# Fitting a minibinder to a DUF3221 protein

The surface this binder covers is a patch of strands and loops on a DUF3221 domain-containing protein from Pontibacter. The strands offer a tyrosine, a threonine and a glycine to pack against, while the loops present glutamates and an arginine.

Target sequence: MPDTQPDVYGYITHIKYTAKNGSKSSAVVAVKSLEDVVSTYKDASVRIDEHTLMENEVGEKLDIGQLREGHQIQAWFEGEVQEKDPVLGYAKAVRISP

Starting binder, a helical protein of 90 residues: SYLYNLLLEKLLRNPSSKTAIVKIIYIFMTEIKSEEEKRRAIREFVSKVRKSEKAEEIIKHIREVLELFKNSEDEDMKVVIRIMNELLNQ

From binder helix 2, K18 pairs with target E35, V22 rests on target Y11, Y26 covers target G70, H71 and P98, and M29 meets target R68. From helix 4, L68 touches target K32, and F69 lies across target T13, E69 and G70. Further along, binder D74 and D76 form salt bridges with target R68, while binder S72 and M77 engage target E69.

All structures and outcomes here are computed, reflecting a model's assessment of the interface rather than any measurement. Each mutant is made from, and compared with, the best binder so far, called the template.

## 1. Y26D

What happens when Y26D puts an aspartate in helix 2?

Prediction: The modelled interface deteriorates sharply, and no reliable pose emerges. The tyrosine covers target G70, H71 and P98 and hydrogen-bonds to H71. A short, charged side chain probably cannot replace that broad contact.

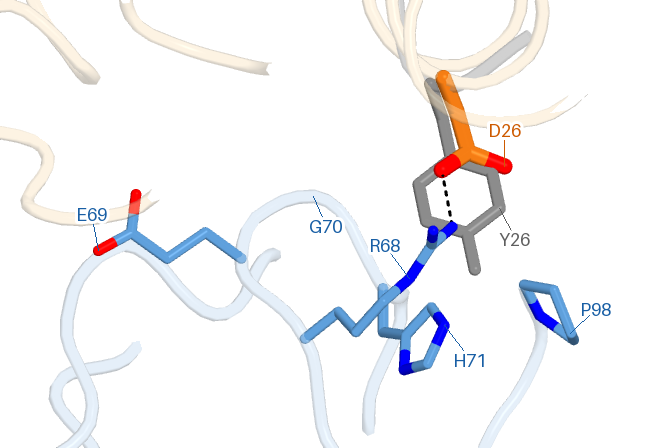
Y26D near target G70, H71 and P98, with the old side chain gray, the new one orange and target residues blue. The close-ups each come from a single predicted structure, whose polar contacts are dashed; only those that persist from model to model count as bonds in the text.

## 2. K23E+D76H

How does the binder respond to the charge changes of K23E+D76H?

Prediction: Predicted affinity falls steeply, with no dependable placement of the binder. In the template, K23 only grazes target Q72, whereas D76 in helix 5 pairs with target R68. Losing that salt bridge is a plausible cause, though neither mutation is tested alone.

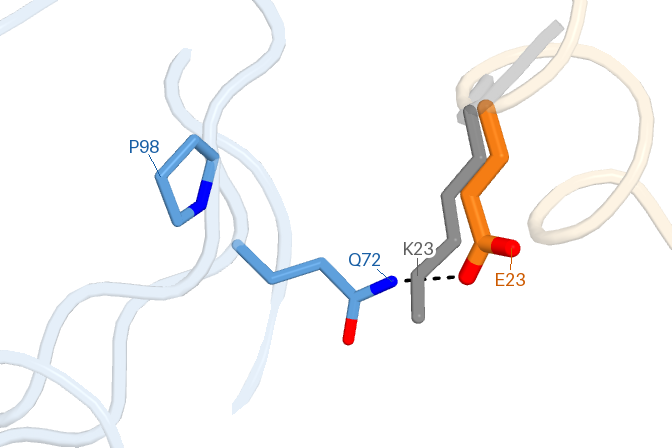
K23E beside target Q72 and P98.

## 3. V22A+Y26M

What follows from changing two helix 2 residues with V22A+Y26M?

Prediction: The pair is predicted to be deleterious. Alanine still touches target Y11, but methionine keeps only target G70 among the tyrosine's partners. Binder K23 gains a hydrogen bond to target S97, while binder M77 leaves target E69. Reduced packing probably outweighs the new bond.

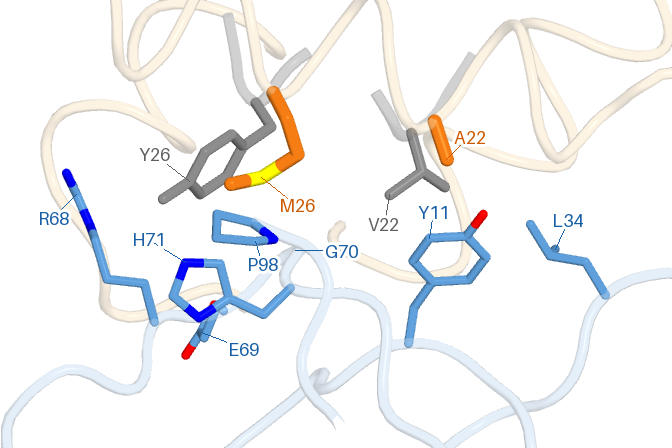
V22A and Y26M with target Y11, G70, H71 and P98.

## 4. Y26R+K48E

Where does Y26R+K48E leave the interface?

Prediction: Predicted affinity is about the same, and the template stays. Arginine retains packing on target G70 and the hydrogen bond to target H71, despite approaching the positive target R68. Its long, flat-ended side chain may stand in for the ring. Binder position 48, in helix 3, has no lasting target contact either way.

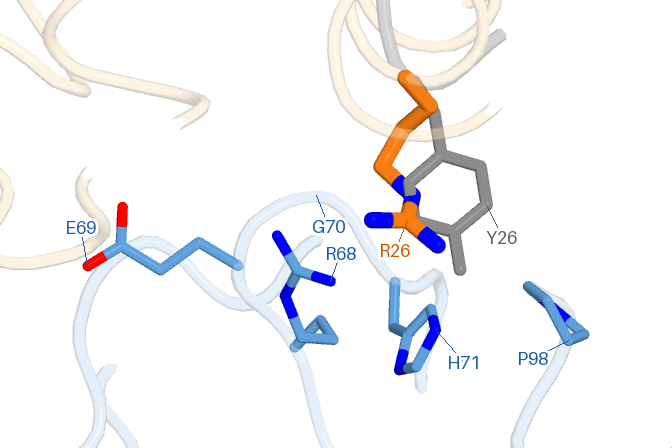
Y26R among target R68, G70 and H71.

## 5. T19S

What is the effect of T19S, which removes a methyl group from helix 2?

Prediction: Predicted affinity rises greatly, and this mutant becomes the template. Threonine merely brushes target L34 and D36, whereas serine packs against target Y11 and E35 and hydrogen-bonds to E35. Binder K18 also reaches target L34. The smaller, unbranched residue probably lets the helix settle against the target loop.

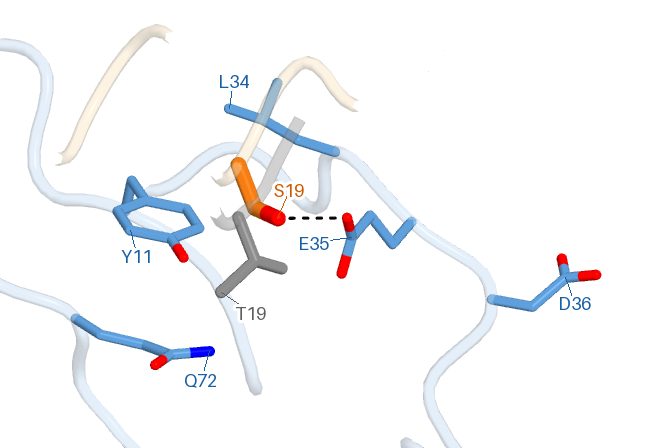
T19S with target Y11, L34, E35 and D36.

## 6. K51S

What does K51S do in helix 3?

Prediction: The mutation is predicted to be neutral and is not kept. Neither lysine nor serine makes steady contact with the target, which fits the lack of effect.

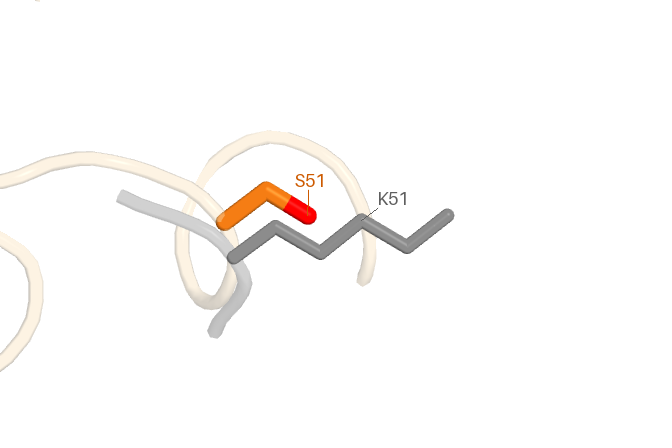
K51S, with no target residue near enough to draw.

## 7. K23L+E73T

How does the binder fare when K23L+E73T removes two charges?

Prediction: Predicted affinity decreases sharply, and the model finds no convincing pose. In this template K23 lies against target Y11, while the binder's loop residue E73 only skims target H14 and E69. The lysine may matter, but these contacts cannot apportion the loss.

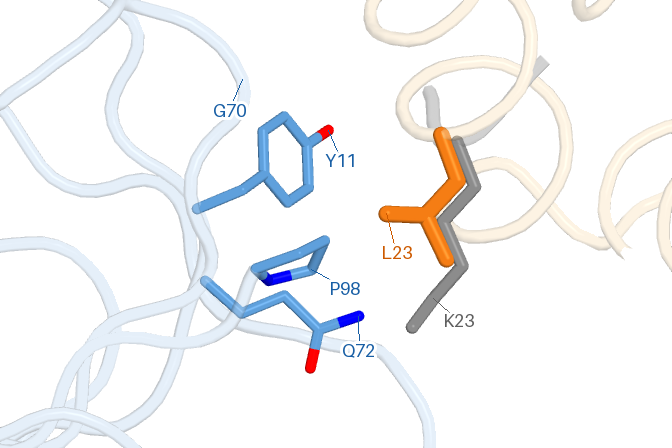
K23L near target Y11, Q72 and P98.

## 8. Y26F+L68V

What comes of trimming two contact residues with Y26F+L68V?

Prediction: The modelled interface improves, and both mutations enter the template. Phenylalanine gives up the hydrogen bond to target H71 yet still covers target R68, G70, H71 and P98, so the hydroxyl appears dispensable. Valine contacts target T13, where leucine meets target K32.

Binder S19 trades target Y11 for L34 and gains side-chain and backbone hydrogen bonds to target Q72. Binder K18 and M29 lose their packing on target L34 and R68, respectively. The gain cannot be assigned to either mutation.

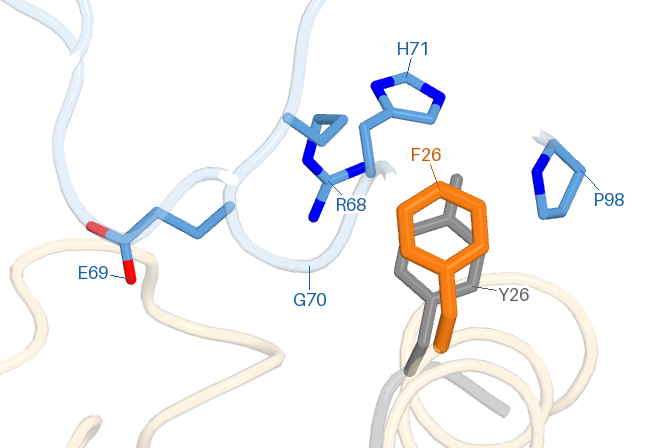
Y26F against target R68, G70, H71 and P98.

## 9. V68K+F69H

What if V68K+F69H makes helix 4 more polar?

Prediction: The pair is predicted to be strongly deleterious, leaving the binder without a trustworthy pose. The template's V68 and F69 both contact target T13, and F69 also meets target Y11. This strand surface probably prefers nonpolar partners.

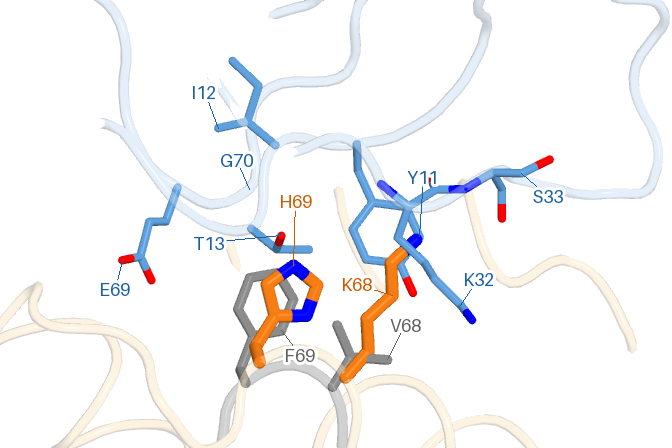
V68K and F69H, laid onto the template's pose, near target Y11, T13 and K32.

## 10. F26M

How does methionine compare with phenylalanine in F26M?

Prediction: Predicted affinity falls. Methionine touches target G70 but loses target R68, H71 and P98, and binder S19 slips off target L34. This single mutation suggests that hydrophobicity alone is insufficient here and that shape matters.

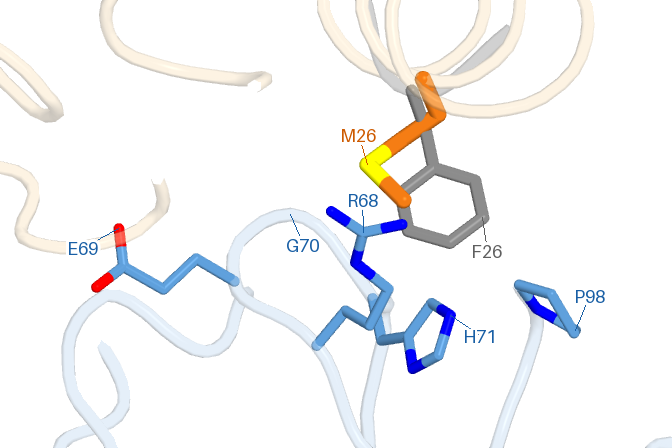
F26M with target R68, G70, H71 and P98.

## 11. V79T

What does swapping a methyl for a hydroxyl through V79T bring?

Prediction: The modelled interface deteriorates. Neither residue steadily touches the target, so the contacts do not explain this. One possibility is that the polar threonine disturbs how helix 5 packs within the binder.

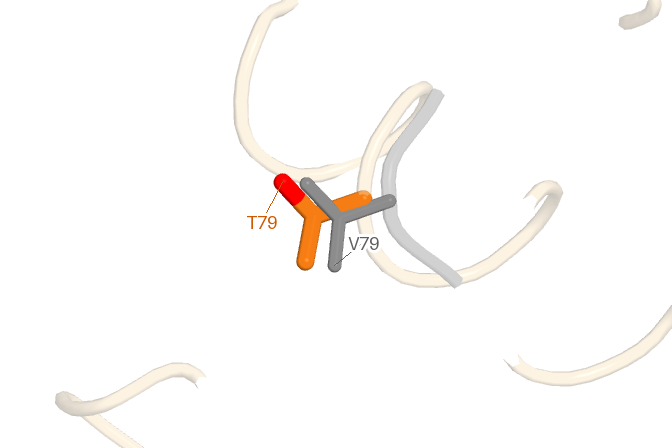
V79T, with no target residue within drawing range.

## 12. K23M+M29L

Which way does K23M+M29L, in helix 2, move the interface?

Prediction: Predicted affinity decreases greatly. Methionine keeps the lysine's contact with target Q72 but loses its hydrogen bond to target S97. Leucine packs against target R68, which M29 only brushes in this template, and binder T30 joins it.

Meanwhile, binder F69 shifts from target T13 toward E69 and G70, and binder E73 and D74 lose contacts with target E69. The new packing apparently fails to repay these losses.

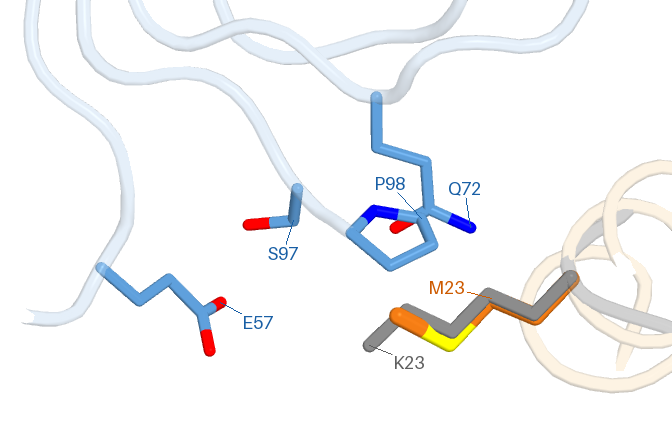
K23M beside target Q72, S97 and P98.

## 13. D74E

What happens when D74E lengthens an acidic loop residue?

Prediction: The mutation is predicted to be highly deleterious. Glutamate keeps the salt bridge to target R68 and adds a hydrogen bond to the backbone of target E69, but it also brings its charge close to that residue's carboxylate. Binder E73 loses its backbone hydrogen bond to target E69. Repulsion and a disturbed loop are likely costs of the extra length.

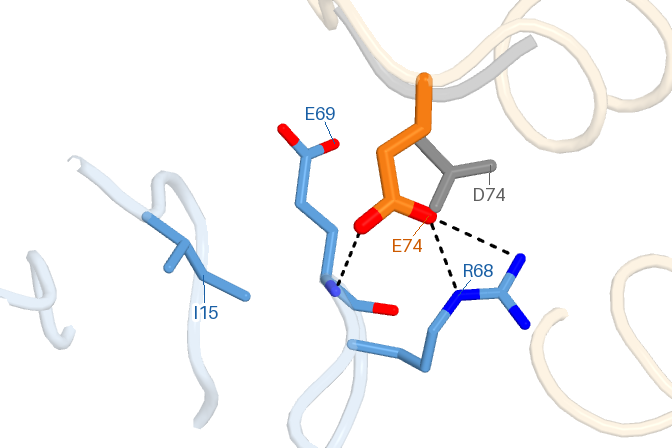
D74E with target I15, R68 and E69.

## 14. F26L+F69Y+M77V

How does F26L+F69Y+M77V, spread over three helices, play out?

Prediction: The modelled interface deteriorates severely. Leucine holds target G70 and P98 but misses R68 and H71. Tyrosine hydrogen-bonds to the backbone of target G70 while leaving target T13, and valine scarcely reaches target E69, the methionine's partner. The salt bridge from binder D76 to target R68 also disappears. Any of these changes could contribute.

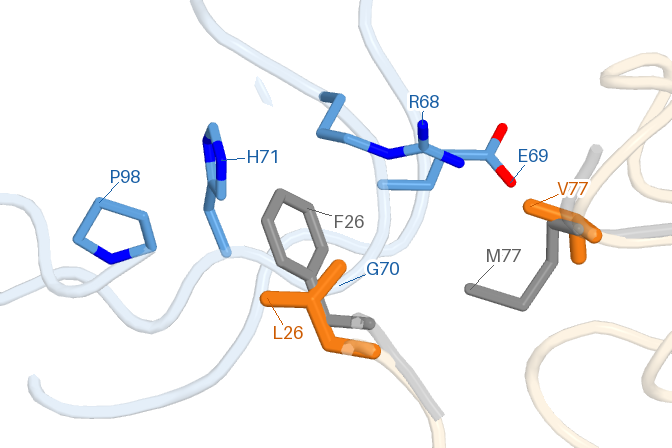
F26L and M77V near target R68, E69, G70 and P98.

## 15. F26H

What does a different ring do in F26H?

Prediction: Predicted affinity decreases. Histidine retains target H71 and P98 but gives up target R68 and G70. The smaller, more polar ring seems unable to span the patch.

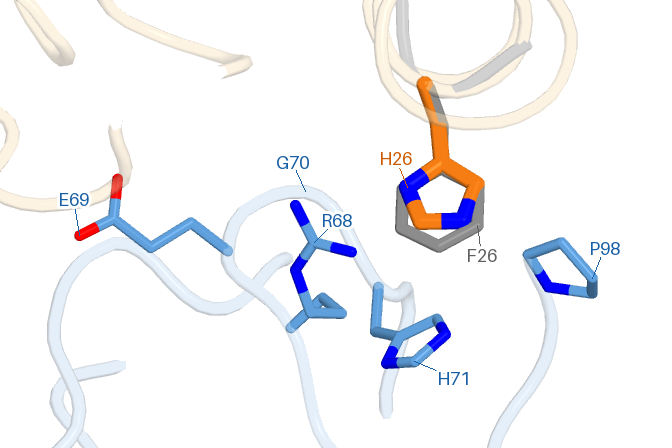
F26H among target R68, G70, H71 and P98.

## 16. E9N+F26Y+V68P

What is the combined effect of E9N+F26Y+V68P?

Prediction: Predicted affinity increases, and all three mutations pass into the template. Tyrosine keeps the ring's packing and restores the hydrogen bond to target H71. Proline, though often disruptive in helices, touches target K32 as well as T13. Binder position 9, in helix 1, has no steady target contact before or after.

Along helix 2, V22 gains target Q72, K23 hydrogen-bonds to the backbone of target P98, and M29 regains target R68. Binder E73 and D74 lose contacts with target E69. A better-seated helix 2 may explain the result, but no mutation can be credited alone.

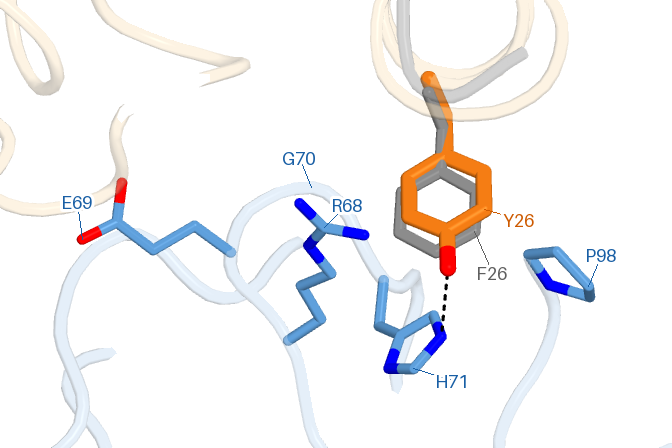
F26Y against target R68, G70, H71 and P98.

## 17. Y26F+M29E+M77L

How does this template respond to Y26F+M29E+M77L?

Prediction: Predicted affinity falls a long way. The ring now meets only target E69 and G70. Glutamate loses the methionine's contact with target R68 despite their opposite charges, and leucine hardly reaches target E69. Binder D74 also loses its salt bridge. Because an earlier template accommodates F26, the other mutations or the combination are the likelier cause.

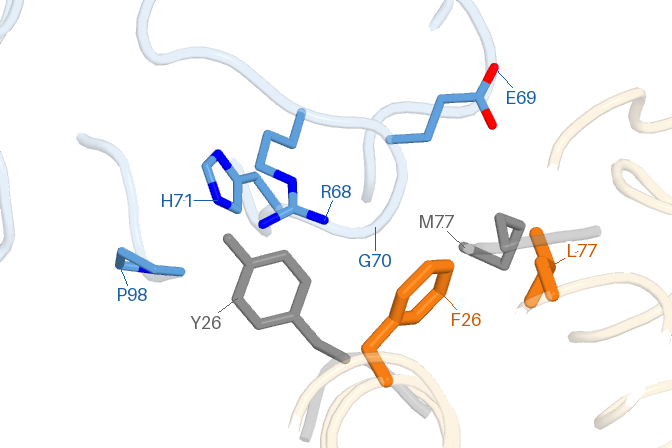
Y26F and M77L with target R68, E69, G70 and H71.

## 18. F69R

What follows when F69R places arginine in helix 4?

Prediction: The mutation is predicted to be severely deleterious, and no credible pose remains. Phenylalanine lies on target Y11, T13 and E69. Although that glutamate offers an opposite charge, losing the ring and burying a charged group probably cost too much.

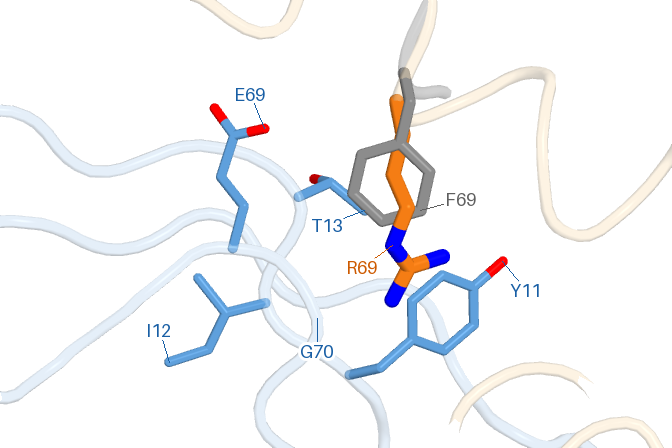
F69R, laid onto the template's pose, near target Y11, T13 and E69.

## 19. S19T+V22I

What if S19T+V22I adds a carbon at each of two helix 2 positions?

Prediction: The modelled interface deteriorates greatly. Threonine keeps the backbone hydrogen bond to target Q72 and gains a bond to target D36, but loses serine's side-chain bond to Q72 and its packing on target L34. Isoleucine keeps valine's partners, while binder Y26 leaves target R68. Mutant 5 points toward threonine as the cause, although isoleucine may contribute.

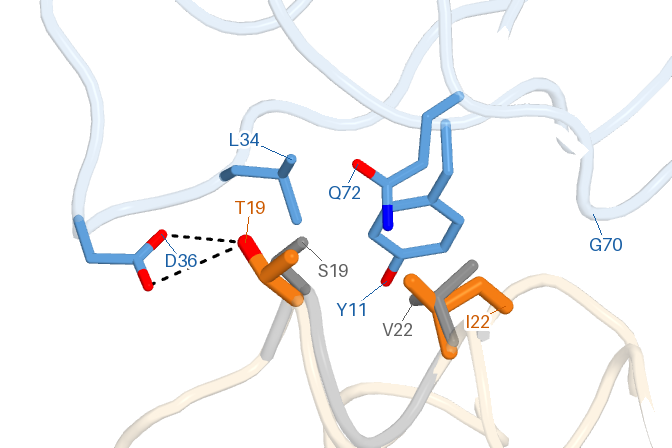
S19T and V22I with target Y11, L34, D36 and Q72.

## What this target wants

The best design overall is mutant 16, with predicted affinity far above that of the start. It carries E9N+T19S+L68P, with position 26 back at tyrosine.

Final sequence: SYLYNLLLNKLLRNPSSKSAIVKIIYIFMTEIKSEEEKRRAIREFVSKVRKSEKAEEIIKHIREVLEPFKNSEDEDMKVVIRIMNELLNQ

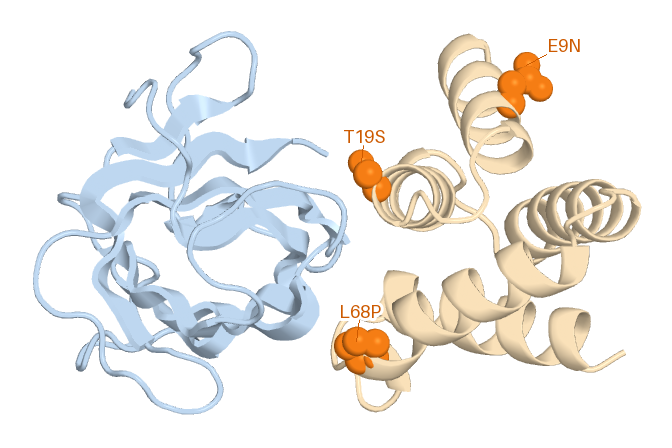
The whole final complex, with the target pale blue, the binder pale orange and side chains that differ from the start as orange spheres.

In binder helix 2, the predictions favor a small serine at 19, beside target L34 and Q72, and a large, flat side chain at 26 that reaches both target G70 and H71. Tyrosine and phenylalanine suit that role, and arginine appears tolerated. Binder K18, V22, K23 and M29 complete this face.

In helix 4, they favor a compact nonpolar residue at 68, such as proline or valine, and phenylalanine at 69 over target Y11 and T13. Beyond it, they favor aspartates at binder 74 and 76 to pair with target R68, with binder S72 and M77 against target E69.

The modelled results argue against threonine at binder 19 or 79, aspartate, methionine or histidine at 26, arginine at 69 and glutamate at 74. Replacing binder V22, K23, M29, D76 or M77 also looks unfavorable, though that evidence comes only from combined mutations.